Student: A phenylalanine juts from a helix of our target, large ribosomal subunit protein uL29, with another one turn away and lysines and arginines nearby. The starting minibinder is modelled against this patch.

Target sequence: MKADEVRGLSADQLKDKLADLKKEQFNLRFQKATGQLEKSSRINEVRKDIARVKTIARQKAAEAKA

Starting binder sequence: PSLEEAVARIMIAYARLLAADDPRAQADGSPQSLEIDRMIREAGEQFGPERTLRMIDRLFARVEAAGGDDESAIRMLERLLQ

A model of the two together, with the target as the first chain:
């Protein structure tokens, strides 16, 4: 997911997206540990997306407080 | 350790890694990532992959009910281990 797409989400949408990404990451790591994972690059993408969503959600919360 | 305790420990380790917000610690091959992968493999071997996945889904639902942020997740999961 690109930063511009993440910035376009509401606070509620960001919370929902973060929960989805965390669940996907656990599932991918489980697939990796059991030898079922075909695309390990998705693990890195999800990790980066989680960090991006957290940062932007924090920024939006700070803007609303202002 | 029970299946619930094993999965709770994995989720705590992961929540702490995410809360630290440290890309080097989160990268593949880091000591923290390798430990998490080892814990997952051991749980799947001990309890079976299907049971372990179902417990992950159940604890995710509890984490979401607790607030969904990393700190709330850690507190809830740590209570399960006590």
């Amino acid at each position: 997911m690109k930063a511009d797409e993440v910035r376009g989400l509401s606070a509620d949408q960001l919370k929902d997206k973060l929960a989805d990404l965390k669940k996907e990451q656990f599932n991918l790591r489980f697939q990796k540990a059991t030898g079922q994972l075909e695309k390990s690059s998705r693990i890195n993408e999800v990790r980066k997306d989680i960090a991006r969503v957290k940062t932007i959600a924090r920024q939006k919360a700070a803007e609303a407080k202002a | 350790p029970s299946l619930e305790e094993a999965v709770a420990r994995i989720m705590i380790a992961y929540a702490r890694l995410l809360a630290a917000d440290d890309p080097r610690a989160q990268a593949d091959g880091s000591p923290q990532s390798l430990e998490i992968d080892r814990m997952i493999r051991e749980a799947g071997e001990q309890f079976g992959p299907e049971r372990t996945l179902r417990m992950i889904d159940r604890l995710f639902a509890r984490v979401e009910a607790a607030g969904g942020d990393d700190e709330s997740a850690i507190r809830m999961l740590e209570r399960l281990l006590q």

Tutor: Those rings are the target's Phe26 and Phe30. Every structure and effect on binding here comes from prediction, not from laboratory measurement.

Student: Does p.Leu18Met, in the binder's first helix, make it stick better?

Tutor: No, predicted binding stays roughly where it was. Leucine rests against target Lys22 and makes a backbone hydrogen bond to target Lys54. Methionine, similarly hydrophobic, does both and also reaches target Ile50, while binder Gly67 gains a backbone hydrogen bond to target Lys15. These additions bring no clear benefit, so Leu18 stays.

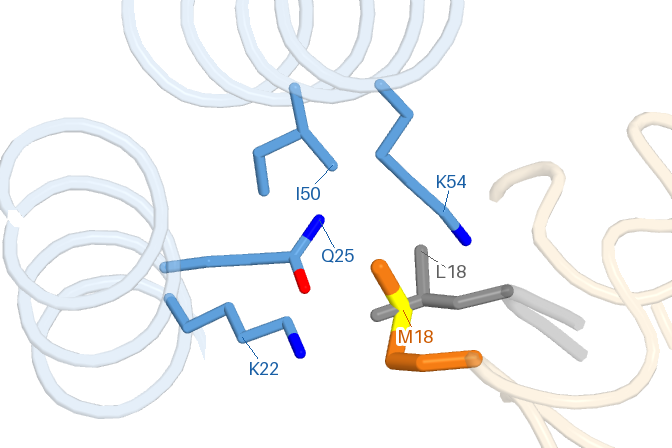
Binder p.Leu18Met near target Lys22, Gln25, Ile50 and Lys54, with the old side chain gray, the new one orange and target residues blue. The close-ups each come from a single predicted structure, whose polar contacts are dashed; some don't hold up in repeat predictions, and the text doesn't count them.

Student: Does p.Ile40Leu, in the second helix, impair binding?

Tutor: No, it improves predicted binding. Isoleucine touches target Arg29, Phe30 and Ala33, whereas leucine trades Ala33 for target Phe26. Branching farther from the backbone may let it fit against both rings. Elsewhere, binder Arg41 picks up Ala33, binder Ser33 adds a backbone hydrogen bond to Arg29, and binder Tyr14 replaces binder Phe60 against target Lys22. This mutant becomes the best design so far.

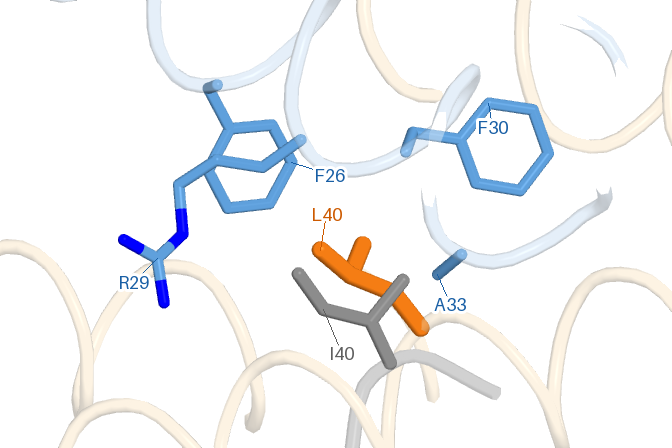
Binder p.Ile40Leu with target Phe26, Arg29, Phe30 and Ala33.

Student: Is p.Gly44Ala, one turn along that helix, likely to hurt the interaction?

Tutor: No, the modelled interaction stays about as strong. Glycine only grazes target Phe30 and Thr34, and alanine's methyl group settles against that ring. Binder Asp37 gains a salt bridge to target Lys32, but binder Asp21 and Asp28 lose theirs to target Lys54 and Arg47, and binder Ser33 loses its backbone hydrogen bond. Gains and losses may cancel, and glycine is kept.

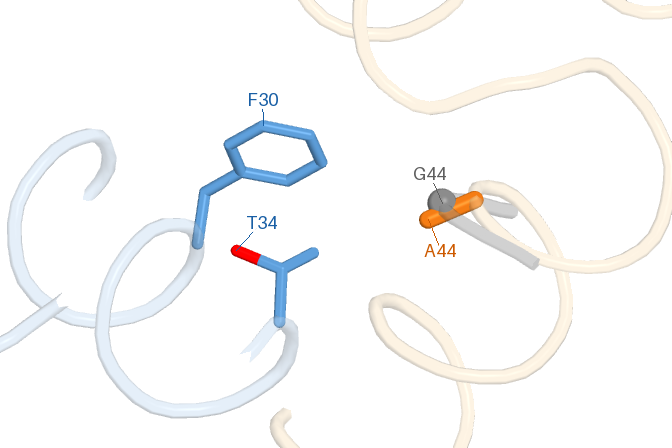
Binder p.Gly44Ala with target Phe30 and Thr34.

Student: Is p.Leu40Trp + p.Leu53Ser harmful or helpful?

Tutor: Harmful, apparently, and the predicted loss is large. Tryptophan keeps target Arg29 and Phe30 but loses Phe26. Serine, in the third helix, hardly reaches Phe30, which leucine covers. Binder Ile10 also leaves Phe26, and binder Tyr14 loses its hold on target Lys22. An oversized side chain and a small polar one may together spoil the hydrophobic fit, though the blame cannot be divided. Neither is kept.

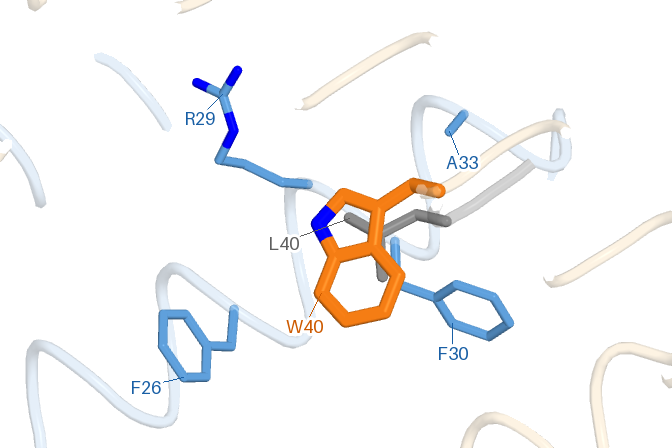
Binder p.Leu40Trp with target Phe26, Arg29, Phe30 and Ala33.

Student: Would the p.Met11Phe mutant bind less well than the best design so far?

Tutor: Yes, it is predicted to bind less well. This first-helix methionine lies against target Phe26, which phenylalanine scarcely touches. Binder Tyr14 also gives up its packing against target Lys22, while binder Phe60 regains it. A flexible chain probably follows the target's ring better than a rigid one can here, so Met11 stays.

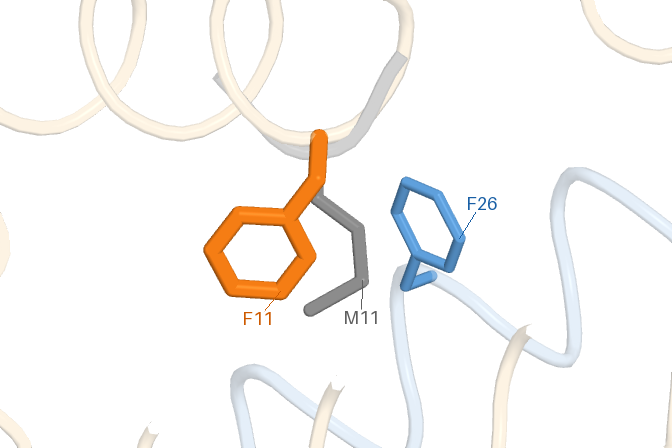
Binder p.Met11Phe with target Phe26.

Student: Rate p.Asp28Pro + p.Leu53Gln as positive, negative or null for affinity.

Tutor: Positive, by prediction. In the loop after the first helix, proline leans on target Arg47 in place of aspartate's salt bridge, and may stiffen the loop. Glutamine keeps leucine's contact with target Phe30 and adds a hydrogen bond to target Asn27, so unlike serine it seems long enough to do both jobs. Binder Glu64 gains a salt bridge to target Lys23, while binder Pro49 eases off Phe30. Neither substitution can be credited alone, and both are carried forward.

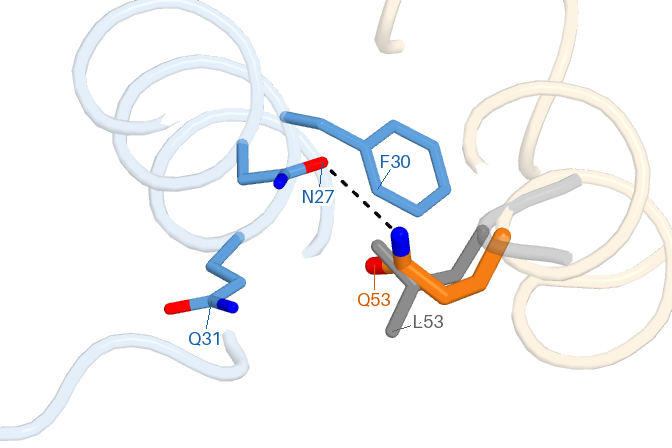
Binder p.Leu53Gln with target Asn27, Phe30 and Gln31.

Student: Does p.Glu64Leu, in the third helix, make the binder stick better?

Tutor: No, computed binding hardly moves. Glutamate pairs with target Lys23 but also sits near the negative charge of target Asp20. Leucine does neither and just brushes target Ala19. Removing an attraction and a repulsion together may be an even trade, and Glu64 remains.

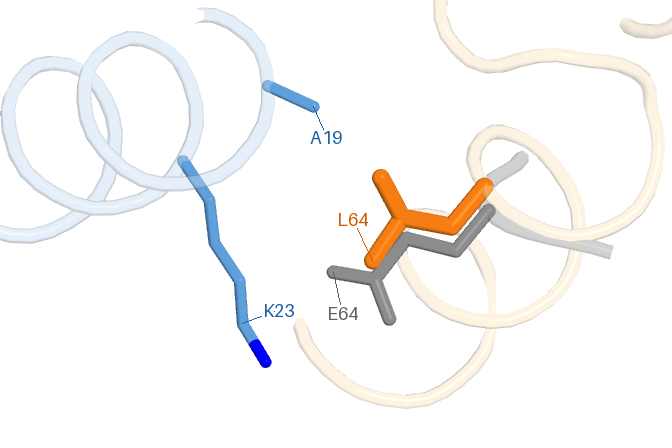
Binder p.Glu64Leu with target Ala19 and Lys23.

Student: Does p.Glu64Gln impair binding?

Tutor: No, predicted binding is left intact. Glutamine keeps glutamate's shape without the charge, dropping both the salt bridge and the repulsion, and only skims target Ala19. Binder Ile36 also comes against target Arg29. This again suggests little net value in the charge, and the substitution is not adopted.

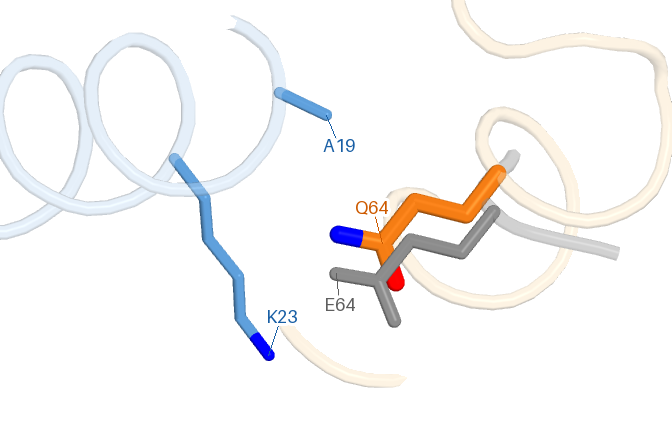
Binder p.Glu64Gln with target Ala19 and Lys23.

Student: Is p.Ser33Tyr + p.Leu40Met, both in the second helix, likely to hurt?

Tutor: No, the interaction is expected to stay about the same. Serine hydrogen bonds to target Arg29, whereas tyrosine lies along that arginine and bonds to target Gln25. Methionine preserves leucine's contacts with target Phe26, Arg29 and Phe30. Binder Pro49 gains target Thr34 as binder Arg41 loses target Ala33. These look like comparable exchanges, and neither substitution is kept.

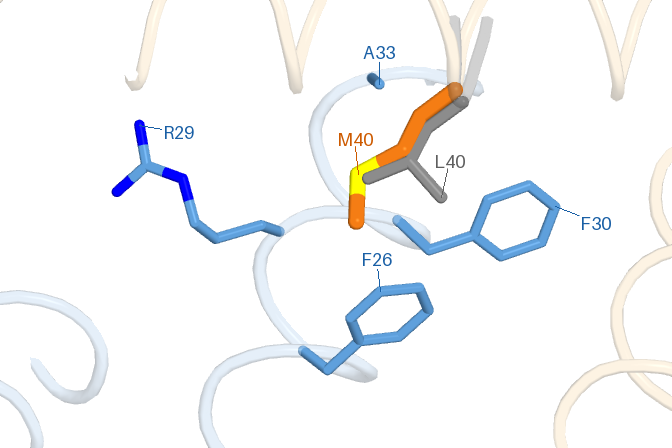
Binder p.Leu40Met with target Phe26, Arg29, Phe30 and Ala33.

Student: Is p.Phe60Tyr, in the third helix, harmful or helpful?

Tutor: Neither, according to the prediction. Either ring sits against target Lys23 and Phe26, and the added hydroxyl finds no target partner. The shared aromatic surface presumably does the work, so Phe60 stays.

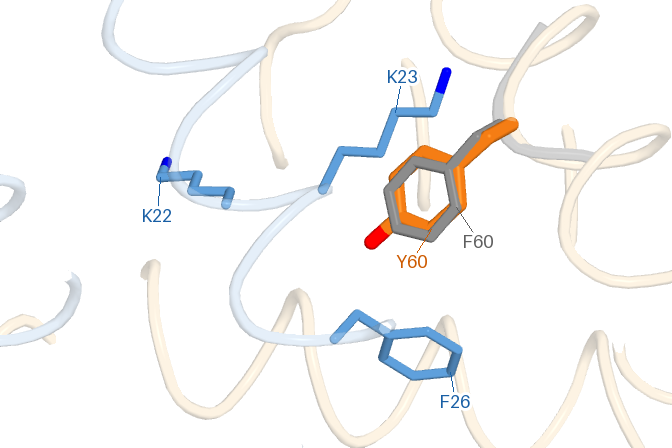
Binder p.Phe60Tyr with target Lys22, Lys23 and Phe26.

Student: Would the p.Pro28Trp mutant bind less well than the best design so far?

Tutor: Yes, less well in the model. Proline's contact with target Arg47 disappears, and tryptophan only grazes target Ile43. Binder Ser33 also loses its backbone hydrogen bond to target Arg29. The big ring seems to find no pocket and may alter the loop's shape. Proline is retained.

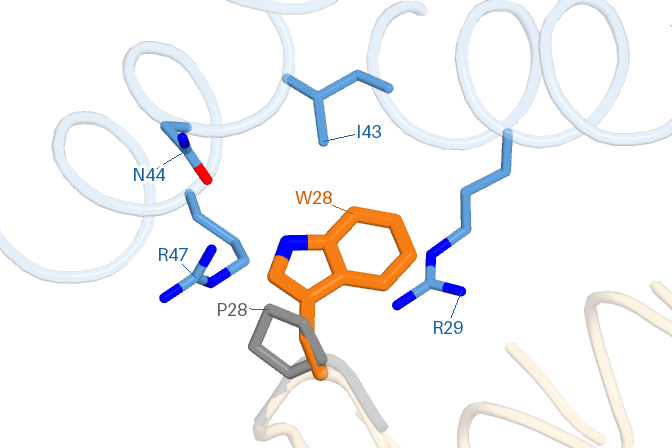
Binder p.Pro28Trp with target Arg29, Ile43, Asn44 and Arg47.

Student: Is p.Ala15Phe, in the first helix, positive, negative or null for affinity?

Tutor: Positive, as computed. Alanine has no steady contact with the target, and phenylalanine only just reaches target Lys22, so the contacts do not explain the gain. The ring might support the binder's own packing, but that is conjecture. This mutant becomes the best design so far.

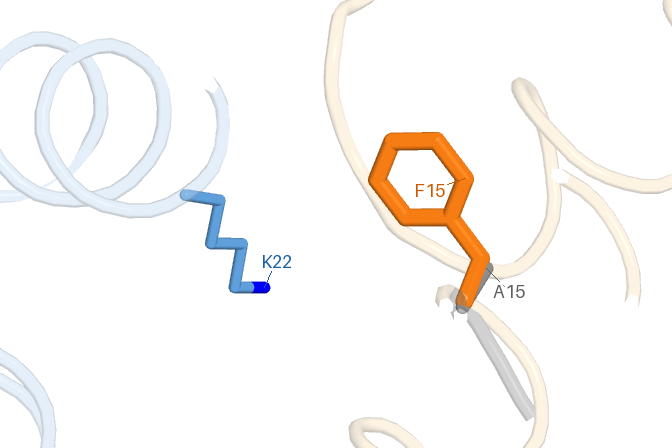
Binder p.Ala15Phe with target Lys22.

Student: Does p.Leu40Gln + p.Thr52Val make the binder stick better?

Tutor: No, predicted binding stays roughly level. Glutamine loses leucine's packing against target Phe26 but still touches target Arg29 and Phe30, and it hydrogen bonds to the backbone of both phenylalanines, which may compensate. In the third helix, valine meets Phe30 as the similarly shaped threonine does. Binder Pro49 returns to that ring while binder Gln53 leaves it. Neither substitution is carried forward.

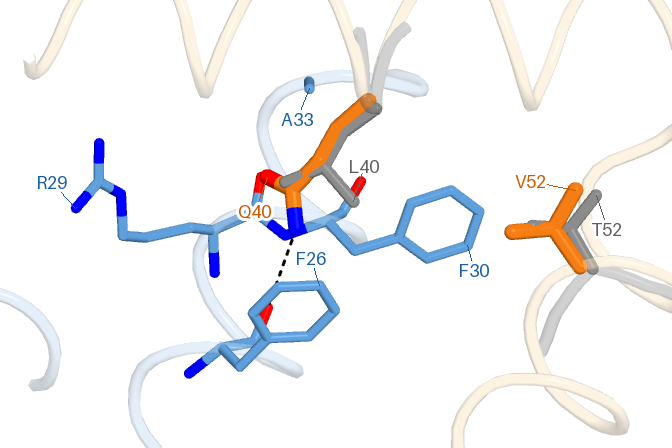
Binder p.Leu40Gln + p.Thr52Val with target Phe26, Arg29, Phe30 and Ala33.

Student: Does p.Gln26Asn, in the binder's loop after the first helix, impair binding?

Tutor: No, modelled binding is about unchanged. Glutamine has only glancing contact with target Arg47 and Lys54, and the shorter asparagine with Arg47 alone. There seems little to lose at this edge, and the binder keeps Gln26.

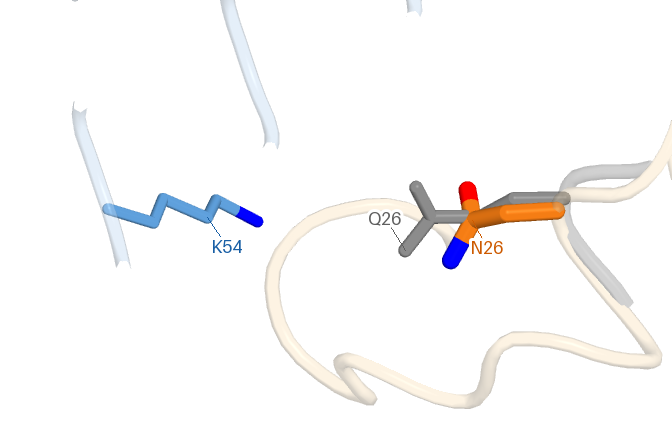
Binder p.Gln26Asn with target Lys54.

Student: Is p.Ile36Trp, in the second helix, likely to hurt the interaction?

Tutor: Yes, it is predicted to hurt badly. Isoleucine lightly touches target Arg29, while tryptophan presses against both Arg29 and target Phe26. The added contact does not explain the loss. Perhaps the bulky ring crowds a region that neighbouring binder side chains already fill. Ile36 stays.

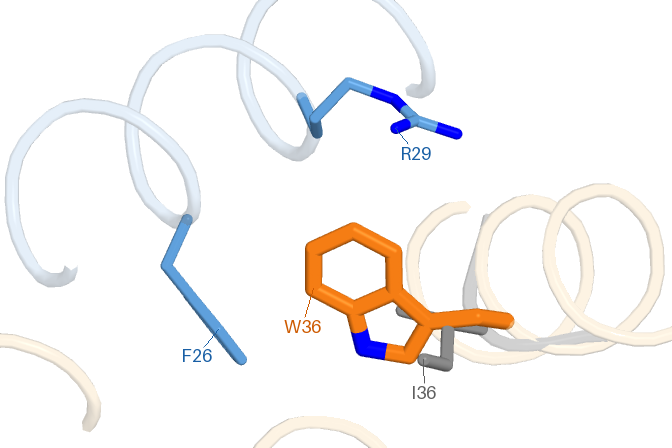
Binder p.Ile36Trp with target Phe26 and Arg29.

Student: Is p.Pro49Arg, at the start of the third helix, harmful or helpful?

Tutor: Neither, by prediction. Proline skims target Phe30 and Gln36, while arginine stretches across both and target Thr34. Holding a long, flexible side chain in place may cost what the contact gains, so proline remains.

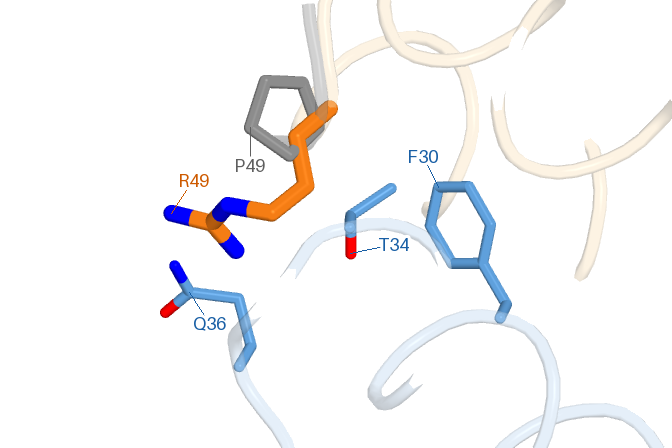
Binder p.Pro49Arg with target Phe30, Thr34 and Gln36.

Student: Which design is best overall?

Tutor: The one carrying p.Ala15Phe + p.Asp28Pro + p.Ile40Leu + p.Leu53Gln. It is predicted to bind far better than the start, and its interface is modelled with confidence.

Final binder sequence: PSLEEAVARIMIAYFRLLAADDPRAQAPGSPQSLEIDRMLREAGEQFGPERTQRMIDRLFARVEAAGGDDESAIRMLERLLQ

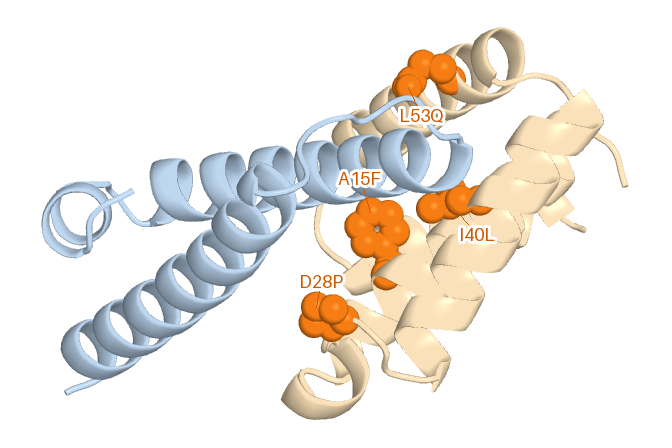
The whole final complex, with the target pale blue, the binder pale orange and the side chains that differ from the start as orange spheres.

Student: What does this target want from a binder?

Tutor: The predictions favor a close, mostly hydrophobic fit around target Phe26 and Phe30. Binder Ile10, the flexible Met11 and the aromatic Tyr14 and Phe60 surround the first ring, binder Thr52 and Gln53 meet the second, and binder Leu40 and Ile56 span both. At binder position 40, leucine beats isoleucine, while methionine and glutamine are tolerated in paired substitutions. Position 53 seems to suit a side chain long enough to reach the ring, with a polar tip for target Asn27.

Around that core, the favored design answers the target's positive charges: binder Asp37 pairs with target Arg29, Asp70 with target Lys22, and Asp21 with target Lys54 and Arg58. It also has proline at binder position 28 and, for unclear reasons, phenylalanine at 15. Binder positions 18, 26, 44, 49, 60 and 64 accept the substitutions tried without clear gain.

The predictions argue against phenylalanine at binder position 11, tryptophan at 28 or 36, and tryptophan at 40 combined with serine at 53. Near the target's two rings, they favor fit over added bulk.